# Side-chain substitutions in a nanobody designed against PmiA

The starting design is a 115-residue nanobody directed at PmiA, a phagosome maturation inhibitor from Mycobacteriaceae. All structures and outcomes described here are computed, and none has been tested by experiment.

Target sequence: MTTLEDFFLSPEAALAPGAAPPVNPFTDDDALLEAQIIEVRYDGIRSVLGIILEMRLAERISESSTALIVASEVTHYSWKQVDRKGGRTAWTIIGSVPEPNGPGVKLQLTLSPSAALSFTSNRASFYSVRINELENAAPPDYVEESLSEIRNGIARWNSEVDVVHSVCGV

Starting design: EVQLVESGGGLVQAGESLRLSCAASGSTLPFIEQGWYRQPPGKQREGVAAIFSDDYKIYAESVKGRFAISKANAKNTVYLQMNSLRPEDTAVYYCKVQDRRGIYWGQGTQVTVSS

Co-folded model of the target and the binder:
Amino acid sequence: MTTLEDFFLSPEAALAPGAAPPVNPFTDDDALLEAQIIEVRYDGIRSVLGIILEMRLAERISESSTALIVASEVTHYSWKQVDRKGGRTAWTIIGSVPEPNGPGVKLQLTLSPSAALSFTSNRASFYSVRINELENAAPPDYVEESLSEIRNGIARWNSEVDVVHSVCGV
Amino acid sequence: EVQLVESGGGLVQAGESLRLSCAASGSTLPFIEQGWYRQPPGKQREGVAAIFSDDYKIYAESVKGRFAISKANAKNTVYLQMNSLRPEDTAVYYCKVQDRRGIYWGQGTQVTVSS
Repeated sequence: MTTLEDFFLSPEAALAPGAAPPVNPFTDDDALLEAQIIEVRYDGIRSVLGIILEMRLAERISESSTALIVASEVTHYSWKQVDRKGGRTAWTIIGSVPEPNGPGVKLQLTLSPSAALSFTSNRASFYSVRINELENAAPPDYVEESLSEIRNGIARWNSEVDVVHSVCGV
Repeated sequence: EVQLVESGGGLVQAGESLRLSCAASGSTLPFIEQGWYRQPPGKQREGVAAIFSDDYKIYAESVKGRFAISKANAKNTVYLQMNSLRPEDTAVYYCKVQDRRGIYWGQGTQVTVSS
């Protein structure tokens, strides 16, 4: 049985077979529109960046509740946001721009209401995955629900997953 | 349109070797990734090995040390050298390639390893 974390921790999990997504986040502008950032995780020992995406409201890749980007041999990443003054928001992707024609992978995400996430790496993989308990539920209301309710309604690293799509960038 | 043709499958005894080849035609773009997958009888397709444009290679744990992936860019061909074959390696083996426009699959070649 495979968890979301297995794709982050284990290089051979990148061999998991999945269909091609309808758009490739590493080559196609705005492939990730309306997906939301759940978590960013960086493993400094391996230089690997993981980004968990909420996909239930995504426009372009809509067949599953959750996605994961795993960027390998990362040389740069940054998160920049306005001061939320203690508030909570869904960080919704309103622009996703891959670097065309460059060596390696570079991806820039513009987030509503006001944040940006970017990375540069030698390789990256994108996985869309099903998590049984999430597929028929709406994503949580990040403003109105408690943190406990939100966490129970989104993907976690120990969530068991079935791969739907898989694509890579180099 | 990219077309992939696998060759090199067959029936062999346990402990023997085979080399699979996958030749691509119709390609006008550099490949990002080339790989081998297999579907054992009655099971889902599983990944075996992949090679990236920068020659980084990954292998399934079950084949590490026995299988080697390589490529010949001038021939648009990816290879899988399969040594020390075991009956559990019996499967239809599929070639996969990805370029910036899409992912393409071969039609498969049967490998059968008898005890």

Residues are numbered sequentially along each chain, not by an antibody scheme. Those of PmiA are marked "target", and all others belong to the nanobody.

The nanobody sits across the target's C-terminal strand and a helix and loop near its N-terminus. In CDR1, I32 lies against target C168, G169 and V170, and E33 against target C168. In CDR2, F52, D54 and Y56 gather around target R123, while I58 meets target L15 in the helix. From CDR3, Q98 hydrogen-bonds to the backbone of target C168, and I103 rests on target A20. The framework also takes part: Y37 covers target L15 and P17, and target E12 pairs with K64 while lying close to the like-charged E61.

Each trial is compared with the reference, the best design up to that point. Its substitutions are carried forward only if the variant becomes the new reference.

Trial 1. F52M, I58L and R100W alter the ring lying on target R123, C168 and V170, the isoleucine on target L15, and a CDR3 arginine that grazes target T27. The variant is a much poorer predicted binder. It finds no reliable placement, so its contacts cannot be read. Losing a flat ring at position 52 may matter, but so may either other change.

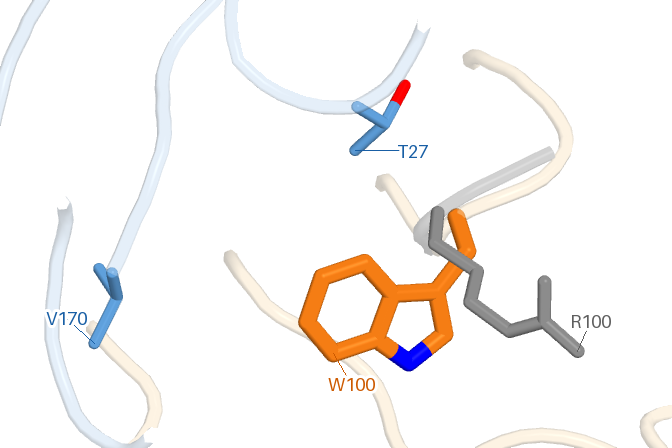
R100W near target T27 and V170, with the variant laid onto the reference pose, the old side chain in gray, the new one in orange and target residues in blue. Here and below, any dashes link polar atoms that lie close in one sampled model; the description keeps to bonds found in a majority of the models.

Trial 2. F31L and E33F fall in CDR1, where F31 has no lasting target contact and E33 lies against target C168. The result is a better predicted binder and becomes the reference. L31 stays clear of the target, F33 packs on the same cysteine, and I32 loses target G169. A phenyl ring plausibly suits this nonpolar spot better than a carboxylate, which is costly to strip of water, although F31L may also contribute.

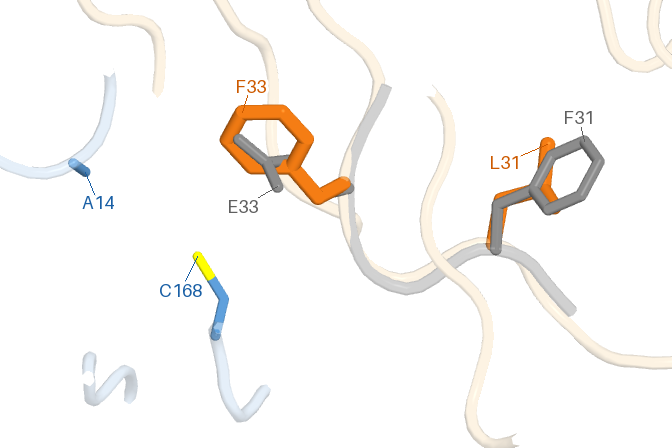
E33F and F31L, shown with target A14 and C168.

Trial 3. I32L changes the residue resting on target V170, and Q98H replaces the glutamine that touches target C168 and hydrogen-bonds to its backbone. Together they give a much poorer predicted binder, with no dependable pose. Histidine is shorter and stiffer than glutamine and may be unable to reach that backbone, though the effect of the leucine cannot be separated.

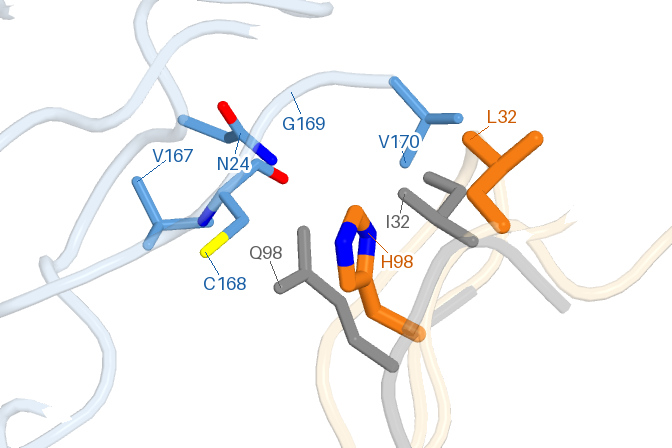
Q98H and I32L beside target N24 and V167 to V170.

Trial 4. The CDR2 substitutions F52I and Y59N replace the ring spanning target R123, C168 and V170 and a tyrosine that only brushes target E12 and L15. This variant is a far poorer predicted binder and cannot be placed with confidence. Isoleucine is hydrophobic, but it probably lacks the broad face needed to cover the same surface. Y59N may add to the loss.

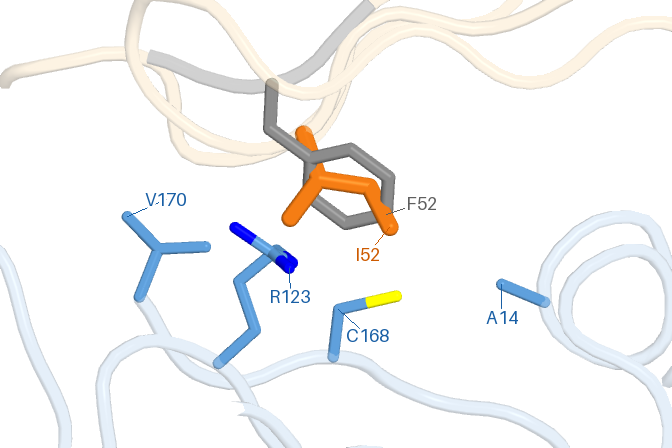
F52I with target A14, R123, C168 and V170, the variant laid onto the reference pose.

Trial 5. F52E puts an acid in place of the ring on target R123, C168 and V170, while D55G removes a CDR2 side chain with no persistent contact. A much poorer predicted binder results. E52 forms a salt bridge with target R123 but gives up the cysteine and valine, and I58 loses its contact with target A14. The new charge pair apparently does not repay the lost nonpolar packing.

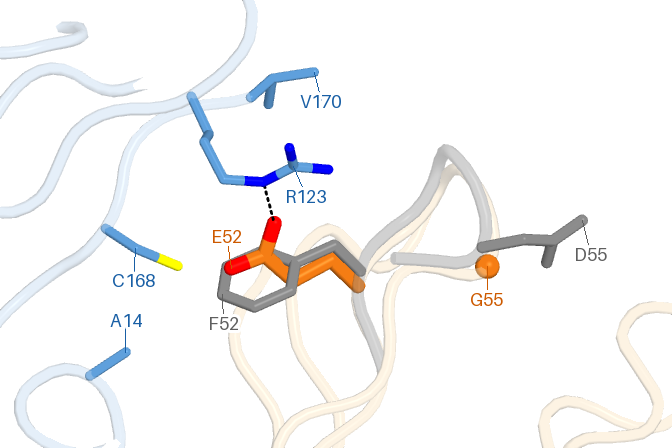
F52E and D55G, shown with target A14, R123, C168 and V170.

Trial 6. Y56L exchanges the tyrosine lying along target R123, and R100M the arginine at the edge of target T27. The variant is a poorer predicted binder. L56 still touches the arginine and M100 now packs against the threonine, but F52 slips off target C168. Leucine cannot offer a cation the aromatic face that tyrosine does, which may outweigh the added contact.

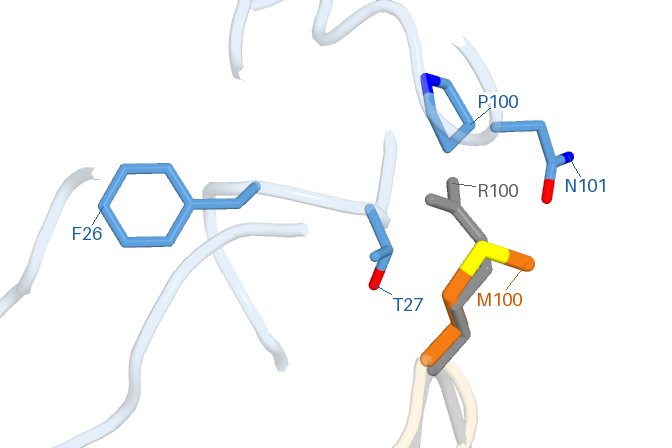
R100M near target F26, T27, P100 and N101.

Trial 7. Y56A shortens the side chain on target R123, and I58Y enlarges the one on target A14 and L15. The pair makes a far poorer predicted binder, for which no trustworthy pose emerges. Alanine would leave the arginine less covered and tyrosine could crowd the helix; either might be enough.

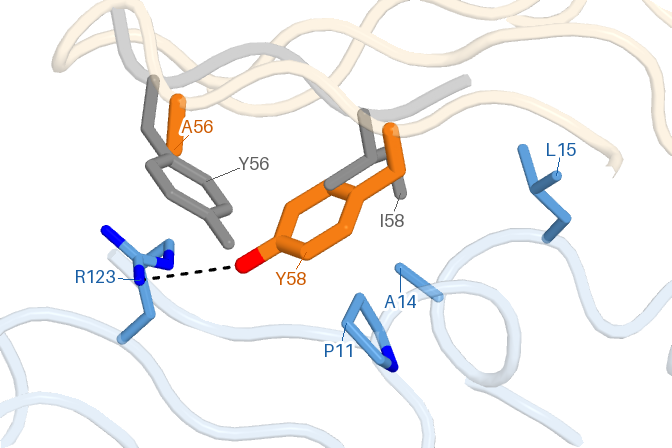
I58Y and Y56A, shown with target P11, A14, L15 and R123.

Trial 8. D55G, at a position without steady contacts, is now combined with I103Q, at the CDR3 residue resting on target A20. This is a better predicted binder and takes over as the reference. Q103 keeps the alanine contact and adds a hydrogen bond to the backbone of target S166, while G55 makes no contact. The amide reaching the strand is the likeliest explanation, though glycine might also relax CDR2. Its acceptance here points to F52E as the more probable problem in trial 5.

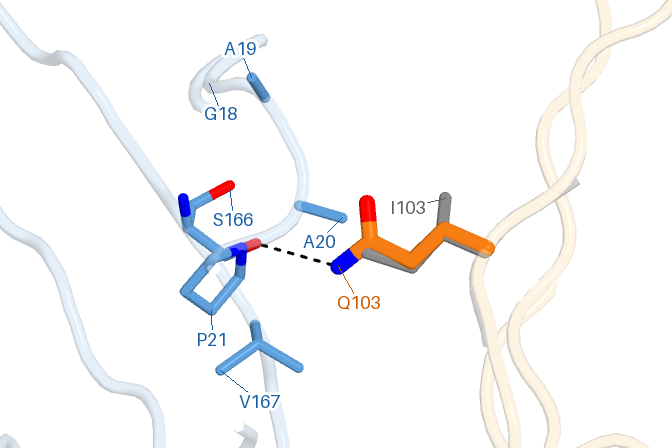
I103Q with target G18 to P21, S166 and V167.

Trial 9. Q34E changes a CDR1 residue that does not engage the target, and F52Y adds a hydroxyl to the ring on target R123, C168 and V170. As a predicted binder the variant is about equal to the reference, which is retained. Y52 keeps the phenylalanine's partners, E34 stays out of contact, and D54 gains packing on target V170. The site appears to tolerate either ring.

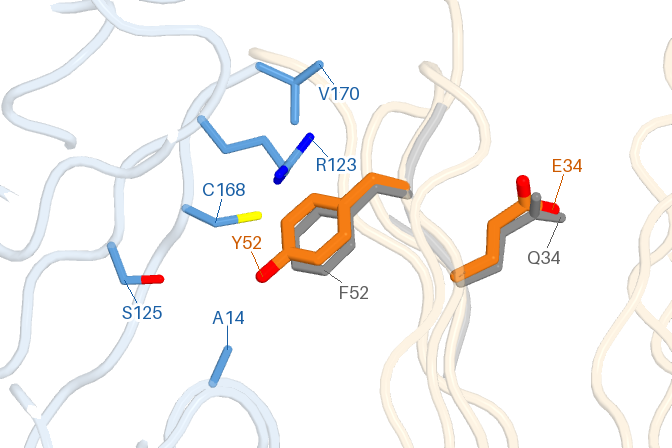
F52Y and Q34E, shown with target A14, R123, S125, C168 and V170.

Trial 10. F52I and Y56V replace both rings at target R123, the first of which also reaches target C168 and V170. Q98M replaces the glutamine bonded to the backbone of target C168. The outcome is a much poorer predicted binder without a credible pose. Methionine cannot reproduce the amide's hydrogen bonding, and the branched side chains offer less surface than the rings, so several causes are possible.

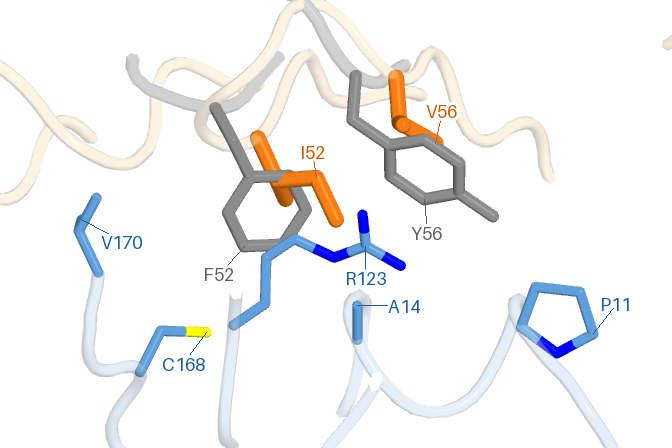
F52I and Y56V with target P11, A14, R123, C168 and V170.

Trial 11. F33V shrinks the residue on target C168, A50M lengthens a CDR2 residue barely reaching target L15, and F52E replaces the ring on target R123, C168 and V170. The variant proves a far poorer predicted binder. V33 keeps the cysteine, M50 packs on target A14 and L15, and E52 pairs with target R123 and touches target V170 but leaves the cysteine. I32 gains target V170 and a backbone hydrogen bond links E61 to target E12, while I58 loses target A14 and K64 its salt bridge. As in trial 5, the new contacts seem not to compensate for lost aromatic packing.

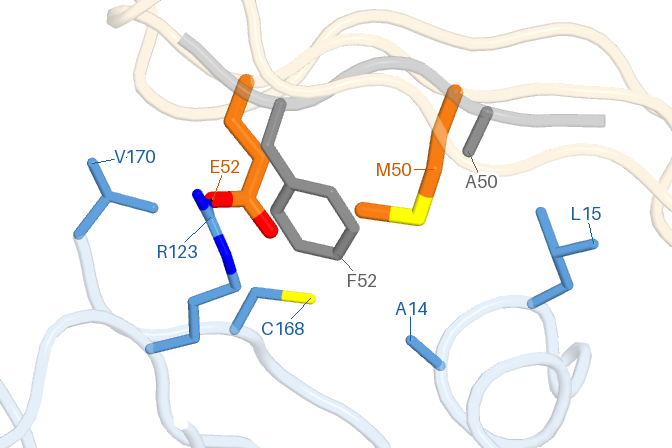
F52E and A50M with target A14, L15, R123, C168 and V170.

Trial 12. S53P and D54S alter neighbours in CDR2: a serine that skims target V170 and the aspartate salt-bridged to target R123. They yield a much poorer predicted binder whose position on the target is uncertain. Serine cannot supply the negative charge, and proline may distort the loop.

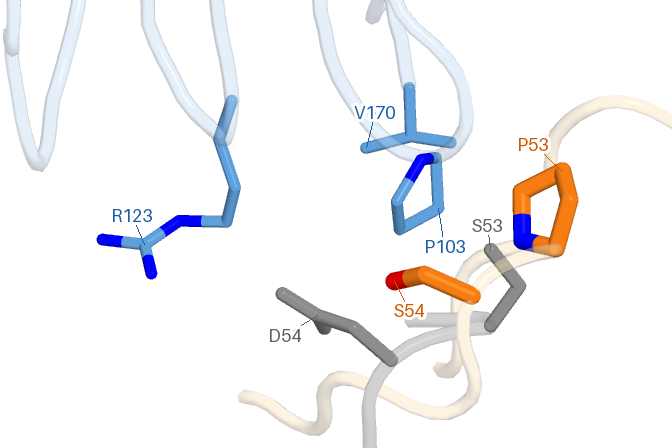
D54S and S53P, shown with target P103, R123 and V170.

Trial 13. I32M lengthens a residue now only lightly touching target C168 and V170, and D54I makes the salt-bridge partner of target R123 nonpolar. This too is a much poorer predicted binder. M32 reaches target G169 and I54 packs on target P103 and V170, but the salt bridge is gone. Hydrophobic contact seems a poor exchange for pairing with the arginine.

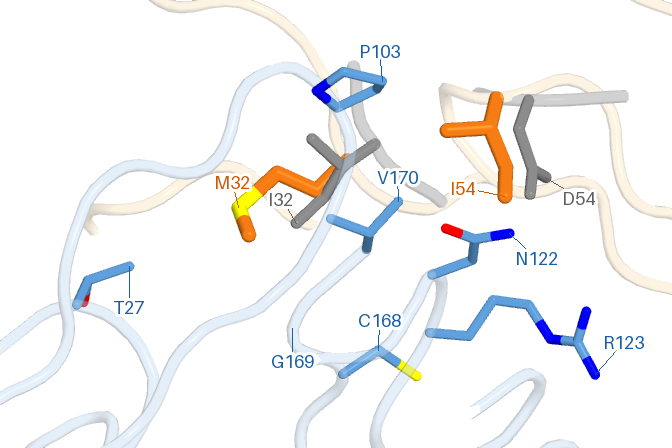
I32M and D54I with target T27, P103, N122, R123 and C168 to V170.

Trial 14. F52Y returns at the ring on target R123, C168 and V170, joined by Y59W and R100N, at residues that graze target E12 and L15 and target T27, respectively. The combination is a better predicted binder and becomes the reference. Y52 preserves its contacts, W59 remains peripheral, and N100 packs against target T27. D54 gains target V170 and I58 gains target E12, although K64 loses its salt bridge. A compact, neutral residue may sit better beside the threonine, but no single substitution can be credited, and F52Y brought no clear gain alongside Q34E.

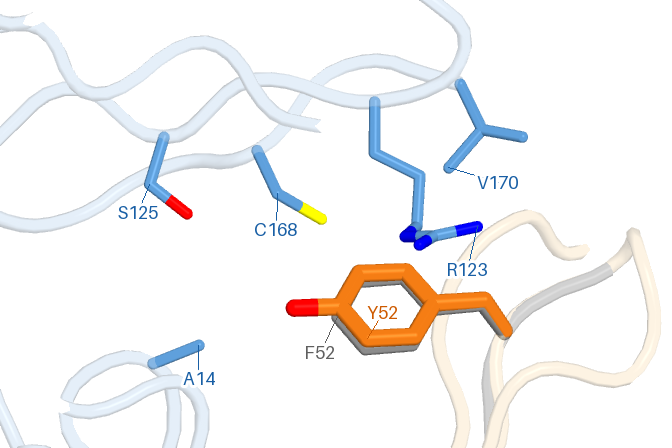
F52Y with target A14, R123, S125, C168 and V170.

Trial 15. Y52F, D54E and Y56R change the residues surrounding target R123; Y52 also touches target C168, and both Y52 and D54 touch target V170. A far poorer predicted binder emerges. E54 keeps the salt bridge, but F52 and E54 now contact only the arginine, and R56 presses a positive charge against it. I58 loses target P11 and E12 and N100 loses target T27, while Q98 gains packing on target C168. Repulsion from R56 is a likely cause, since phenylalanine served well earlier, though the longer acid may also shift the loop.

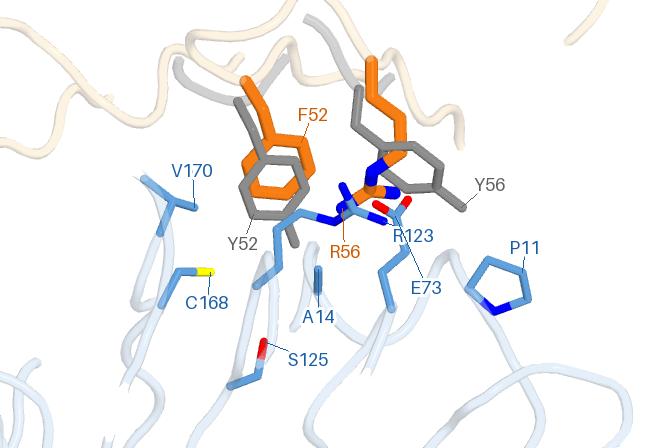
Y52F and Y56R with target P11, A14, E73, R123, S125, C168 and V170.

Trial 16. F33W enlarges the ring on target C168, Q98E turns the amide bonded to that residue's backbone into an acid, and N100R restores arginine beside target T27. The variant is a much poorer predicted binder. W33 extends to target A14 and L15, R100 keeps the threonine and I32 gains target V170. However, E98 loses the hydrogen bond, Y37 leaves target L15 and P17, and D54 leaves target V170. Tryptophan may displace Y37, and a carboxylate cannot donate a hydrogen bond as an amide can.

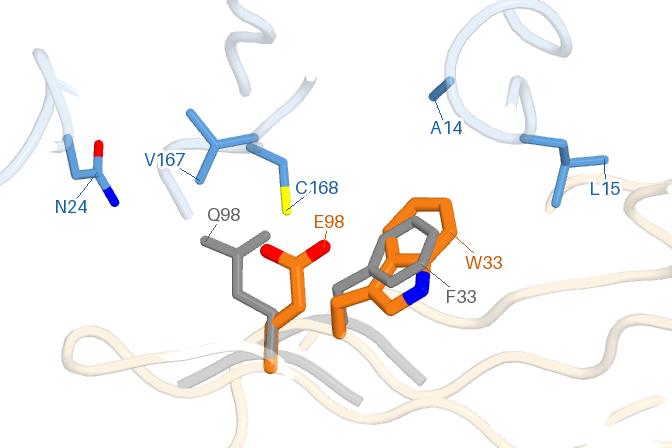
F33W and Q98E with target A14, L15, N24, V167 and C168.

Trial 17. S53P again replaces the serine skimming target V170, and Q103T shortens the glutamine that rests on target A20 and bonds to the backbone of target S166. These give a far poorer predicted binder. P53 and I32 pack on target V170, but D54 loses that contact and Y52 loses target C168. T103 only brushes target A20 and V167, and the hydrogen bond disappears. Threonine is probably too short, and proline may again disturb CDR2.

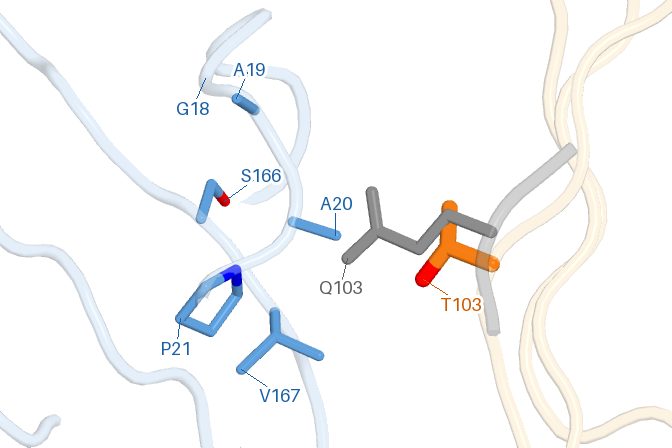
Q103T with target G18 to P21, S166 and V167.

The best design overall is that of trial 14, which carries F31L, E33F, F52Y, D55G, Y59W, R100N and I103Q. It is a far better predicted binder than the starting design, and its interface is modelled with confidence.

Final design: EVQLVESGGGLVQAGESLRLSCAASGSTLPLIFQGWYRQPPGKQREGVAAIYSDGYKIWAESVKGRFAISKANAKNTVYLQMNSLRPEDTAVYYCKVQDNRGQYWGQGTQVTVSS

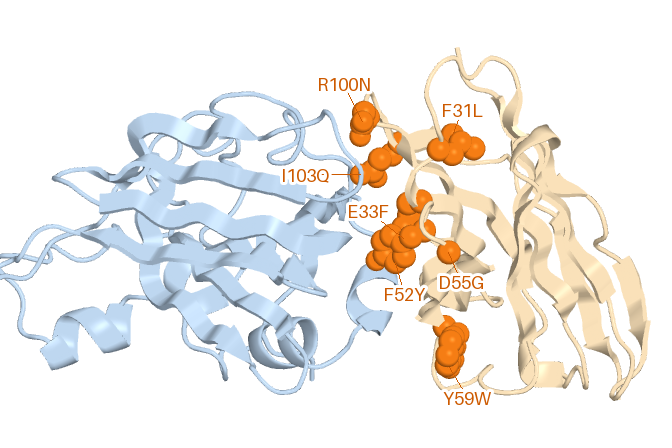
The whole final complex, with the target in pale blue, the nanobody in pale orange and side chains that differ from the start as orange spheres.

Because every trial combines substitutions, the preferences of individual positions remain inferences. Around target R123, C168 and V170, the predictions favor phenylalanine or tyrosine at 52, aspartate at 54 for the salt bridge, tyrosine at 56 and phenylalanine at 33. Along the strand they favor glutamines at 98 and 103, long enough to hydrogen-bond to the backbone of target C168 and S166. I58 and Y37, the latter never varied, supply nonpolar cover for the helix and adjoining loop, and asparagine at 100 fits beside target T27.

The predictions disfavor nonaromatic residues at 52 or 56, a positive charge next to target R123, proline at 53, and the loss of either glutamine's hydrogen bond. Added hydrophobic contact or a new salt bridge is not expected to strengthen binding when it comes at the cost of these interactions.